# Substitutions in a minibinder against a transposase DDE domain protein

The target is a transposase DDE domain protein from Mycobacteriales.

Target sequence: MAIDMIDELTEWGRIPPVVVADAGYGDTTAFRLALTERGIDYVVAVKGATSAHPGDAVPETAAYSGRGRPSTPRYGPHTTCKDLVLAAGRKSLRTVTWRKGSKTDPTNPTAAMRSRFAVLRVRPANRDIPRAEDGTLPAVWLLAEWPTGADEPTDYWLSTLPADTPLPELVRLAKIRWRVEHDYRELKTGLGLDHFEGRSWLGHHHATLVTAAHLFLTTLRLTAPKAAGQD

Starting binder sequence: GMSRGEREEAERLRRIAELNEDLTGLIVQLVETKIRAAEAERRGEREEAERLRERAERLEFYIRFTMEMIAYLKY

Backbone model:
């Protein structure tokens, strides 16, 4: 379902170079693999419980028992994204500002667009993920948000972006999905689409609907936070 | 003429405008589709209503990803 629509959007030129998605897209591993098969990079929200190995973990050949040939190299027990971030500890956190606050907006200062993040290389652990011939799982980015004052990280993402991607870019992309979901919810509520009561739409001409849509989109733009570096 | 940086900014802004036009069309189609689905349901046309709801779900997916493309270019 979602992958068919991704293919259609790609044909139409309406897919971004990096897909951002939340963990609500079905089997998250299958979705991530399908994007990778298509050469599409992603920044996908995941649960802290998502299984992974440390990025520097290597697969090992089981101790030889003296029978037959040795087995294919494999990893030891996996852990979780949350435990990997906790093991890196608070000392690994870096402050990122991903949107500069407006000087004329006292209700949403820089602190609202600023937080602390950990960034690690990890190897997601799932039986469906293809391994290299030497048994190695692919390495990806793990981004985690651990705000000041929180006892543990609050949000996690996986990303296939290149190893030299700057931390602020990973954060910017991770935060785009939240903005889109927020804006989409506002759109549905403002147009009454989540409780479709026909709000006099039956009497409207196509041109009137187009005008209403344009006005509503302009309103969403006016309420959107400024991106860092725009001023 | 325009510098390289000015041409790249103009192209980015033009692309955003094109995507906003596409987005507007998708939103109009979504509203029209939801109206038609409600009408079909009131008439007891279950198969038509279900078909229209499936179309609405596809339109919602396209709208979200168009919004993502716009956000990617803006932010």
């Amino acid at each position: 379902m979602a992958i068919d629509m991704i293919d259609e959007l790609t044909e139409w030129g309406r897919i971004p170079p990096v897909v951002v998605a939340d963990a609500g897209y079905g089997d998250t591993t299958a979705f991530r693999l399908a994007l990778t098969e298509r050469g599409i990079d992603y920044v996908v929200a995941v649960k802290g419980a998502t299984s992974a190995h440390p990025g520097d973990a290597v697969p090992e050949t089981a101790a030889y028992s003296g029978r037959g040939r040795p087995s294919t190299p494999r990893y030891g027990p996996h852990t979780t994204c949350k435990d990997l971030v906790l093991a890196a500890g608070r000392k690994s956190l870096r402050t990122v500002t991903w949107r500069k606050g407006s000087k004329t907006d006292p209700t949403n200062p820089t602190a609202a667009m600023r937080s602390r993040f950990a960034v690690l290389r990890v190897r997601p652990a799932n039986r469906d993920i293809p391994r290299a011939e030497d048994g190695t799982l692919p390495a990806v980015w793990l981004l985690a948000e651990w705000p000041t004052g929180a006892d543990e990280p609050t949000d996690y993402w996986l990303s296939t972006l290149p190893a030299d991607t700057p931390l602020p870019e990973l954060v910017r992309l991770a935060k785009i999905r939240w903005r889109v979901e927020h804006d989409y919810r506002e759109l549905k509520t403002g147009l009454g689409l989540d409780h479709f009561e026909g709000r006099s739409w039956l009497g409207h001409h196509h041109a009137t609907l187009v005008t209403a849509a344009h006005l509503f989109l302009t309103t969403l733009r006016l309420t959107a936070p400024k991106a860092a570096g725009q001023d | 003429g325009m510098s390289r940086g000015e041409r790249e900014e103009a192209e980015r802004l033009r692309r955003i405008a094109e995507l906003n036009e596409d987005l507007t069309g998708l939103i109009v189609q979504l509203v029209e589709t939801k109206i038609r689905a409600a009408e079909a349901e009131r008439r007891g046309e279950r198969e038509e209503a279900e078909r229209l709801r499936e179309r609405a779900e596809r339109l919602e997916f396209y709208i979200r990803f168009t919004m993502e493309m716009i956000a990617y270019l803006k932010y």

Every structure and every effect on binding described here is a computed prediction, not a measurement.

## Step 1: Y72Q

Y72Q outperforms the starting design in silico. In the binder's second helix, Y72 rests against target residues P16, P17, V18 and L173. Glutamine gives up the prolines, keeps L173, reaches I176 and forms a hydrogen bond to the backbone of V18. Nearby, binder E68 gains a hydrogen bond to the backbone of target V20 and loses contact with V180, while binder F65 picks up target P16.

This stretch of target backbone seems to offer polar groups that a slender amide satisfies better than a ring does. Y72Q is carried forward as the running best.

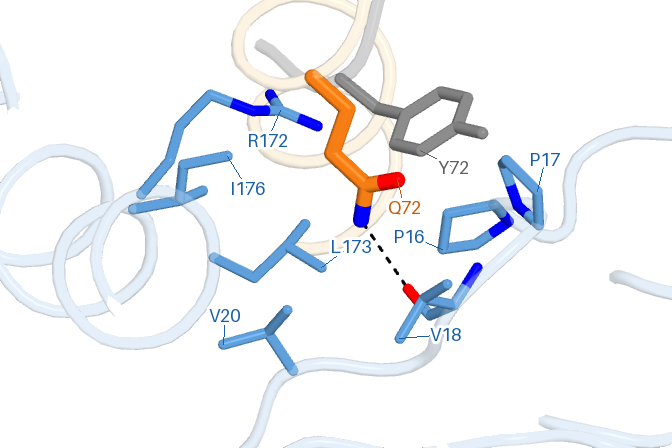
Y72Q beside target P16, P17, V18, L173 and I176, with the old side chain in gray, the new one in orange and target residues in blue. Throughout, dashed lines are the polar contacts of just the one model drawn; the text follows the consensus of the predictions, so the two can differ.

## Step 2: E9S

E9S leaves predicted binding about the same. Binder E9, early in the first helix, only grazes target A227 and A228, and serine makes no lasting contact. There is probably little to gain or lose this far out on the rim, and E9 stays.

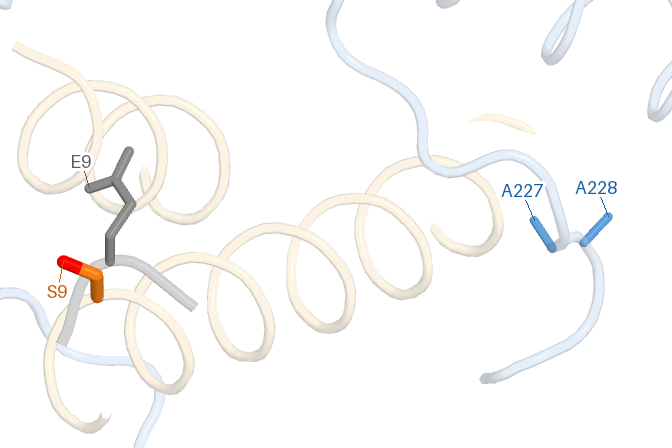
E9S with target A227 and A228.

## Step 3: E68Q

E68Q is predicted to improve binding over the running best. In the second helix, E68 touches target P16 and V20, hydrogen-bonds to the V20 backbone and forms a salt bridge with R177. Glutamine keeps all of these except the salt bridge.

No new contact explains the gain. One possibility is that partly burying a carboxylate among nonpolar residues costs more than the salt bridge returns, whereas a neutral amide is easier to bury and can both donate and accept hydrogen bonds. E68Q joins Y72Q in the running best.

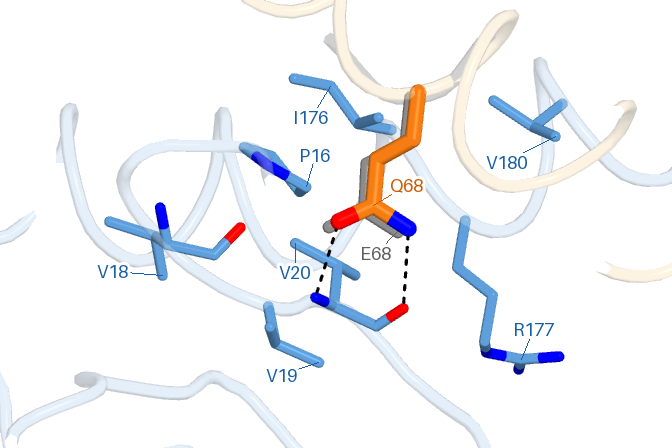
E68Q among target P16, V18, V20, R177 and V180.

## Step 4: R64Y

The calculation disfavors R64Y. Binder R64, in the second helix, forms a salt bridge with target E181 and lies against Y184. Tyrosine instead leans on V180 and E181, with no charge to pair with the acid. Elsewhere, binder K34 loses target L193, and binder R15 comes close to the like-charged target R14. Losing the salt bridge and the Y184 contact is a plausible cause, though these other shifts may contribute. R64 is retained.

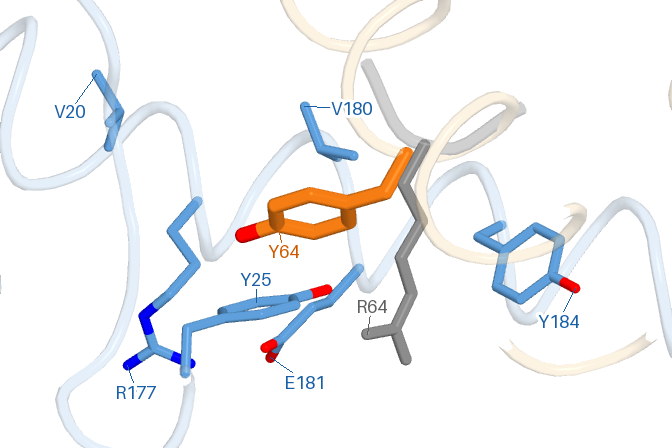
R64Y with target R177, V180, E181 and Y184.

## Step 5: V31A

V31A performs on a par with the running best in silico. From the first helix, V31 meets a hydrophobic patch formed by target L193, W201 and L209. Alanine reaches only L209, which suggests that the other two contacts add little from this position. The substitution is not kept.

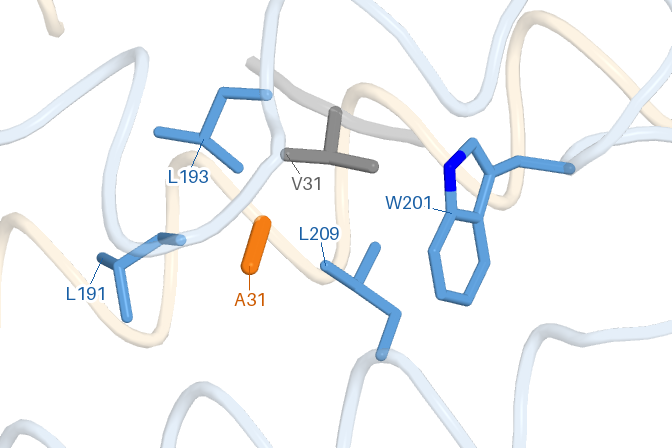
V31A facing target L191, L193, W201 and L209.

## Step 6: V31L

No appreciable change in affinity is expected from V31L. Leucine keeps the partners of valine and adds target L191, while binder Y75 loses a hydrogen bond to target R179. Covering more of the patch brings no evident net benefit, so V31 remains.

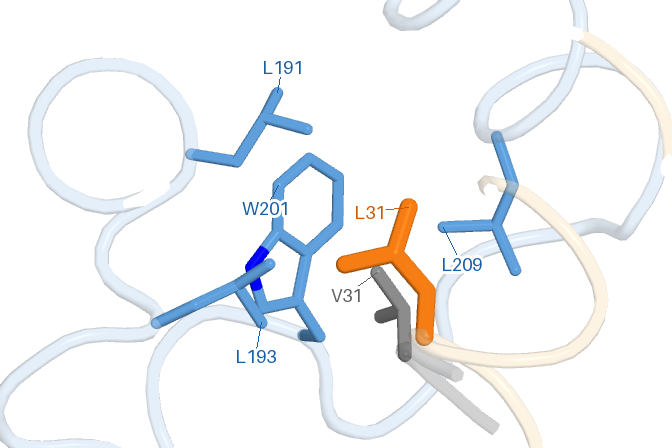
V31L facing target L191, L193, W201 and L209.

## Step 7: V31W

The calculation is indifferent to V31W. Tryptophan touches target L191, L193, L209 and A213, but not W201. Binder N20 and K74 gain hydrogen bonds to the target backbone at L222 and R221, respectively, and binder M67 loses target V180.

With alanine, leucine and tryptophan all comparable to valine, position 31 appears to accept nonpolar side chains of very different sizes. The running best is unchanged.

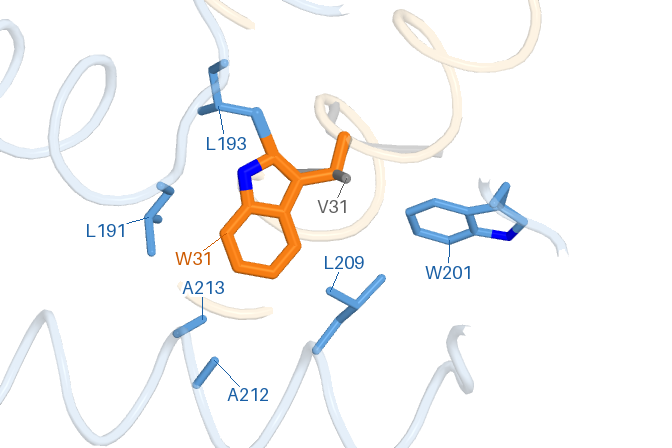
V31W with target L191, L193, W201, L209 and A213.

## Step 8: Q72F

Q72F underperforms the running best in silico. Phenylalanine lies against target P17, V18 and L173, much as the original tyrosine does, and forfeits both the I176 contact and the hydrogen bond to the V18 backbone. This supports the idea that aromatic packing here cannot make up for a polar link to the backbone. Q72 stays.

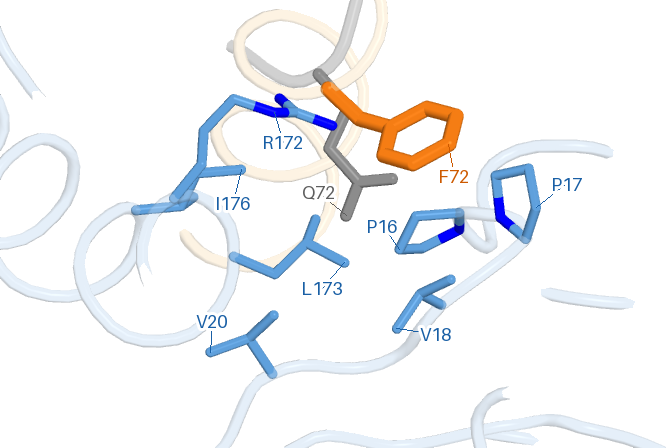
Q72F beside target P17, V18, L173 and I176.

## Step 9: E60L

E60L is expected to reduce affinity. In the second helix, E60 both rests against target Y184 and hydrogen-bonds to it, whereas leucine preserves only the packing. Binder I63 also loses target Y184, binder I35 loses target F196, and binder M67 trades target V180 for L187.

The tyrosine's hydroxyl probably benefits from a polar partner, and that bond may help seat the neighboring binder residues. E60 is retained.

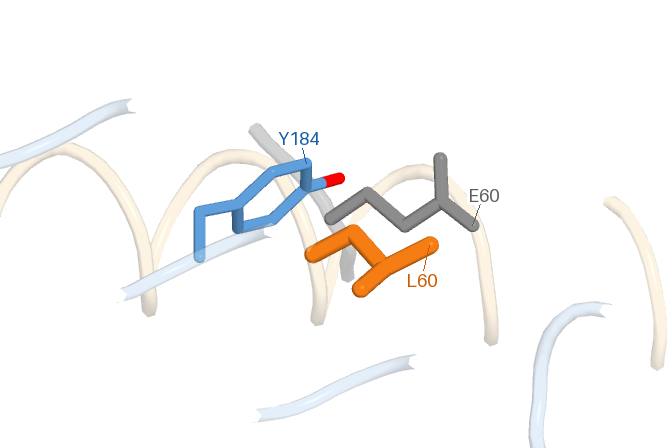
E60L next to target Y184.

## Step 10: L30R

Predicted binding holds steady with L30R. The first-helix leucine touches target L193. Arginine instead hydrogen-bonds to target Y184 and forms a salt bridge with D194, but sits near the positive charge of K188. Binder K34 and E60 gain salt bridges with target D194 and K188, respectively.

The new polar network may only just repay the cost of shedding water and bringing like charges together. L30R is not carried forward.

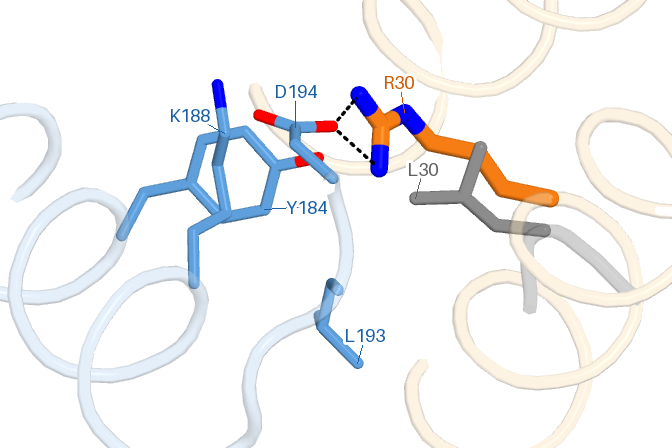
L30R among target Y184, K188, L193 and D194.

## Step 11: Q72L

Q72L is predicted to impair binding. Leucine touches target P16 and I176 but loses L173 and the hydrogen bond to the V18 backbone. Because leucine is close to glutamine in size, bulk alone is unlikely to explain the results with the aromatic rings. Tyrosine, phenylalanine and leucine all miss the backbone hydrogen bond, making it the likeliest source of glutamine's advantage. Q72 is kept.

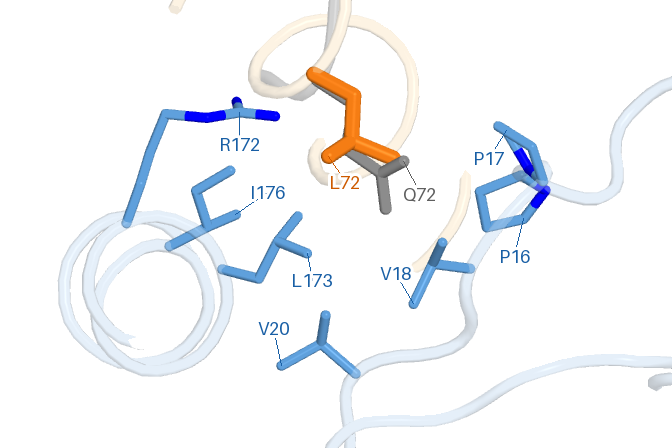
Q72L beside target P16, V18, L173 and I176.

## Step 12: M69Y

The calculation favors M69Y over the running best. In the second helix, M69 lies along the target loop at R14, I15 and P16. Tyrosine keeps those contacts and extends to P17. Binder Q72 also gains packing against target V18, while binder F65 loses target I15 and binder Y75 loses its hydrogen bond to target R179.

Aromatic rings often stack well on prolines, so broader coverage of this loop is a reasonable explanation. M69Y joins Y72Q and E68Q in the running best.

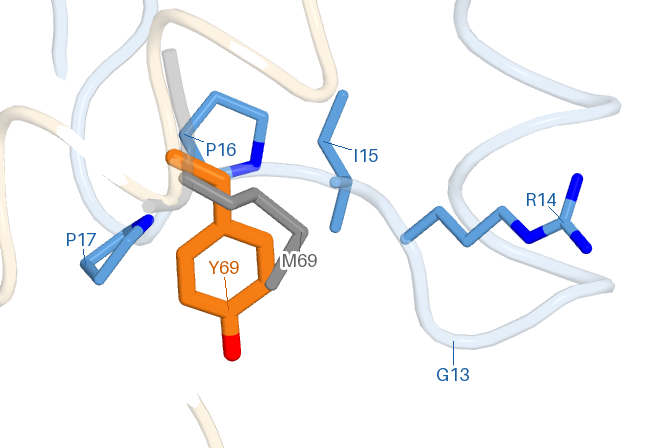
M69Y along target G13, R14, I15, P16 and P17.

## Step 13: I35V

I35V is about neutral in silico. At this first-helix position, both isoleucine and valine contact target F196 and W201, so the extra methyl group seems dispensable. Binder N20 and K74 gain the same hydrogen bonds to the target backbone as with V31W, again without a net benefit. I35 remains.

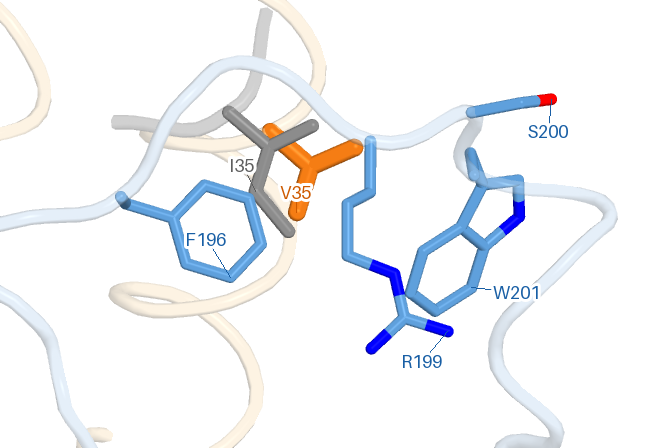
I35V with target F196, R199, S200 and W201.

## Step 14: R58H

Affinity is expected to stay much the same with R58H. Binder R58, in the second helix, touches target M5 and forms a salt bridge with E8, and histidine keeps only the M5 contact. The ion pair apparently contributes little, as is common when water can reach both charges. The running best keeps R58.

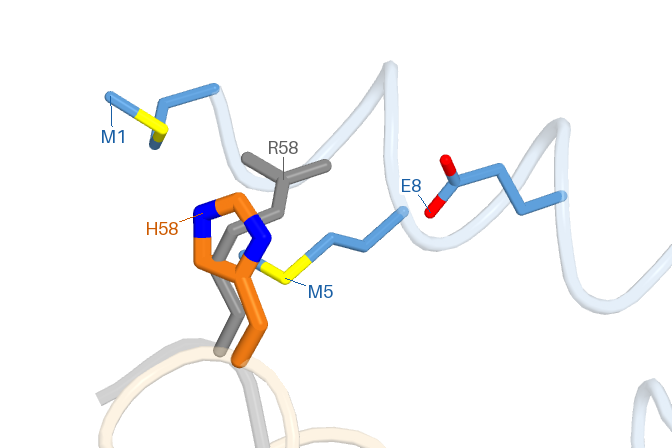
R58H near target M1, M5 and E8.

## Step 15: K34G

K34G is neither favored nor disfavored by the calculation. In the first helix, K34 lies against target F196, which glycine scarcely reaches. The binder also shifts on the target, and its E60 gains a salt bridge with target K188. That rearrangement might offset the lost contact, so the lysine's own contribution is hard to isolate. K34G is not adopted.

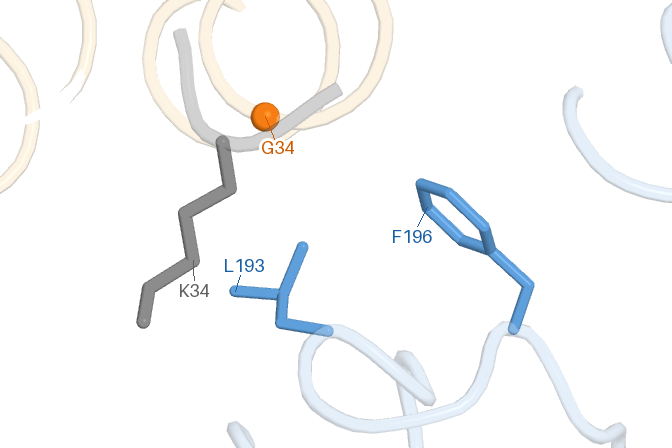
K34G with target L193 and F196.

## The design with E68Q, M69Y and Y72Q

The best design overall carries E68Q, M69Y and Y72Q. It far outperforms the starting design in silico, and its interface is modelled with confidence.

Final binder sequence: GMSRGEREEAERLRRIAELNEDLTGLIVQLVETKIRAAEAERRGEREEAERLRERAERLEFYIRFTMQYIAQLKY

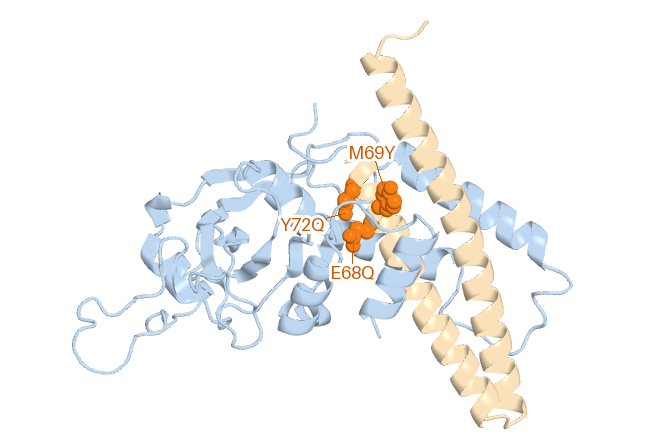
The whole final complex, with the target in pale blue, the binder in pale orange and the side chains from E68Q, M69Y and Y72Q as orange spheres.

## What this target wants from a binder

The predicted gains all lie where the end of the binder's second helix meets target residues R14 to V20. The predictions favor glutamine at binder positions 68 and 72, hydrogen-bonding to the backbone of target V20 and V18, and tyrosine at 69, covering target P16 and P17. They also favor keeping binder E60 as a polar partner for target Y184, and binder R64 paired with target E181. The choices to avoid are aromatic rings or leucine at 72, glutamate at 68, leucine at 60 and tyrosine at 64.

Binder F61, Y62 and F65 cover the nonpolar surface around target M5, I6, L9 and W12, while binder L23, I27 and V28 meet target L187, L209, V210 and L217. These positions are untested, so the case for keeping them hydrophobic rests on modelled contacts alone. Positions 9, 30, 31, 34, 35 and 58 tolerate the individual substitutions tried, and neither added bulk nor added salt bridges there bring a predicted gain in affinity.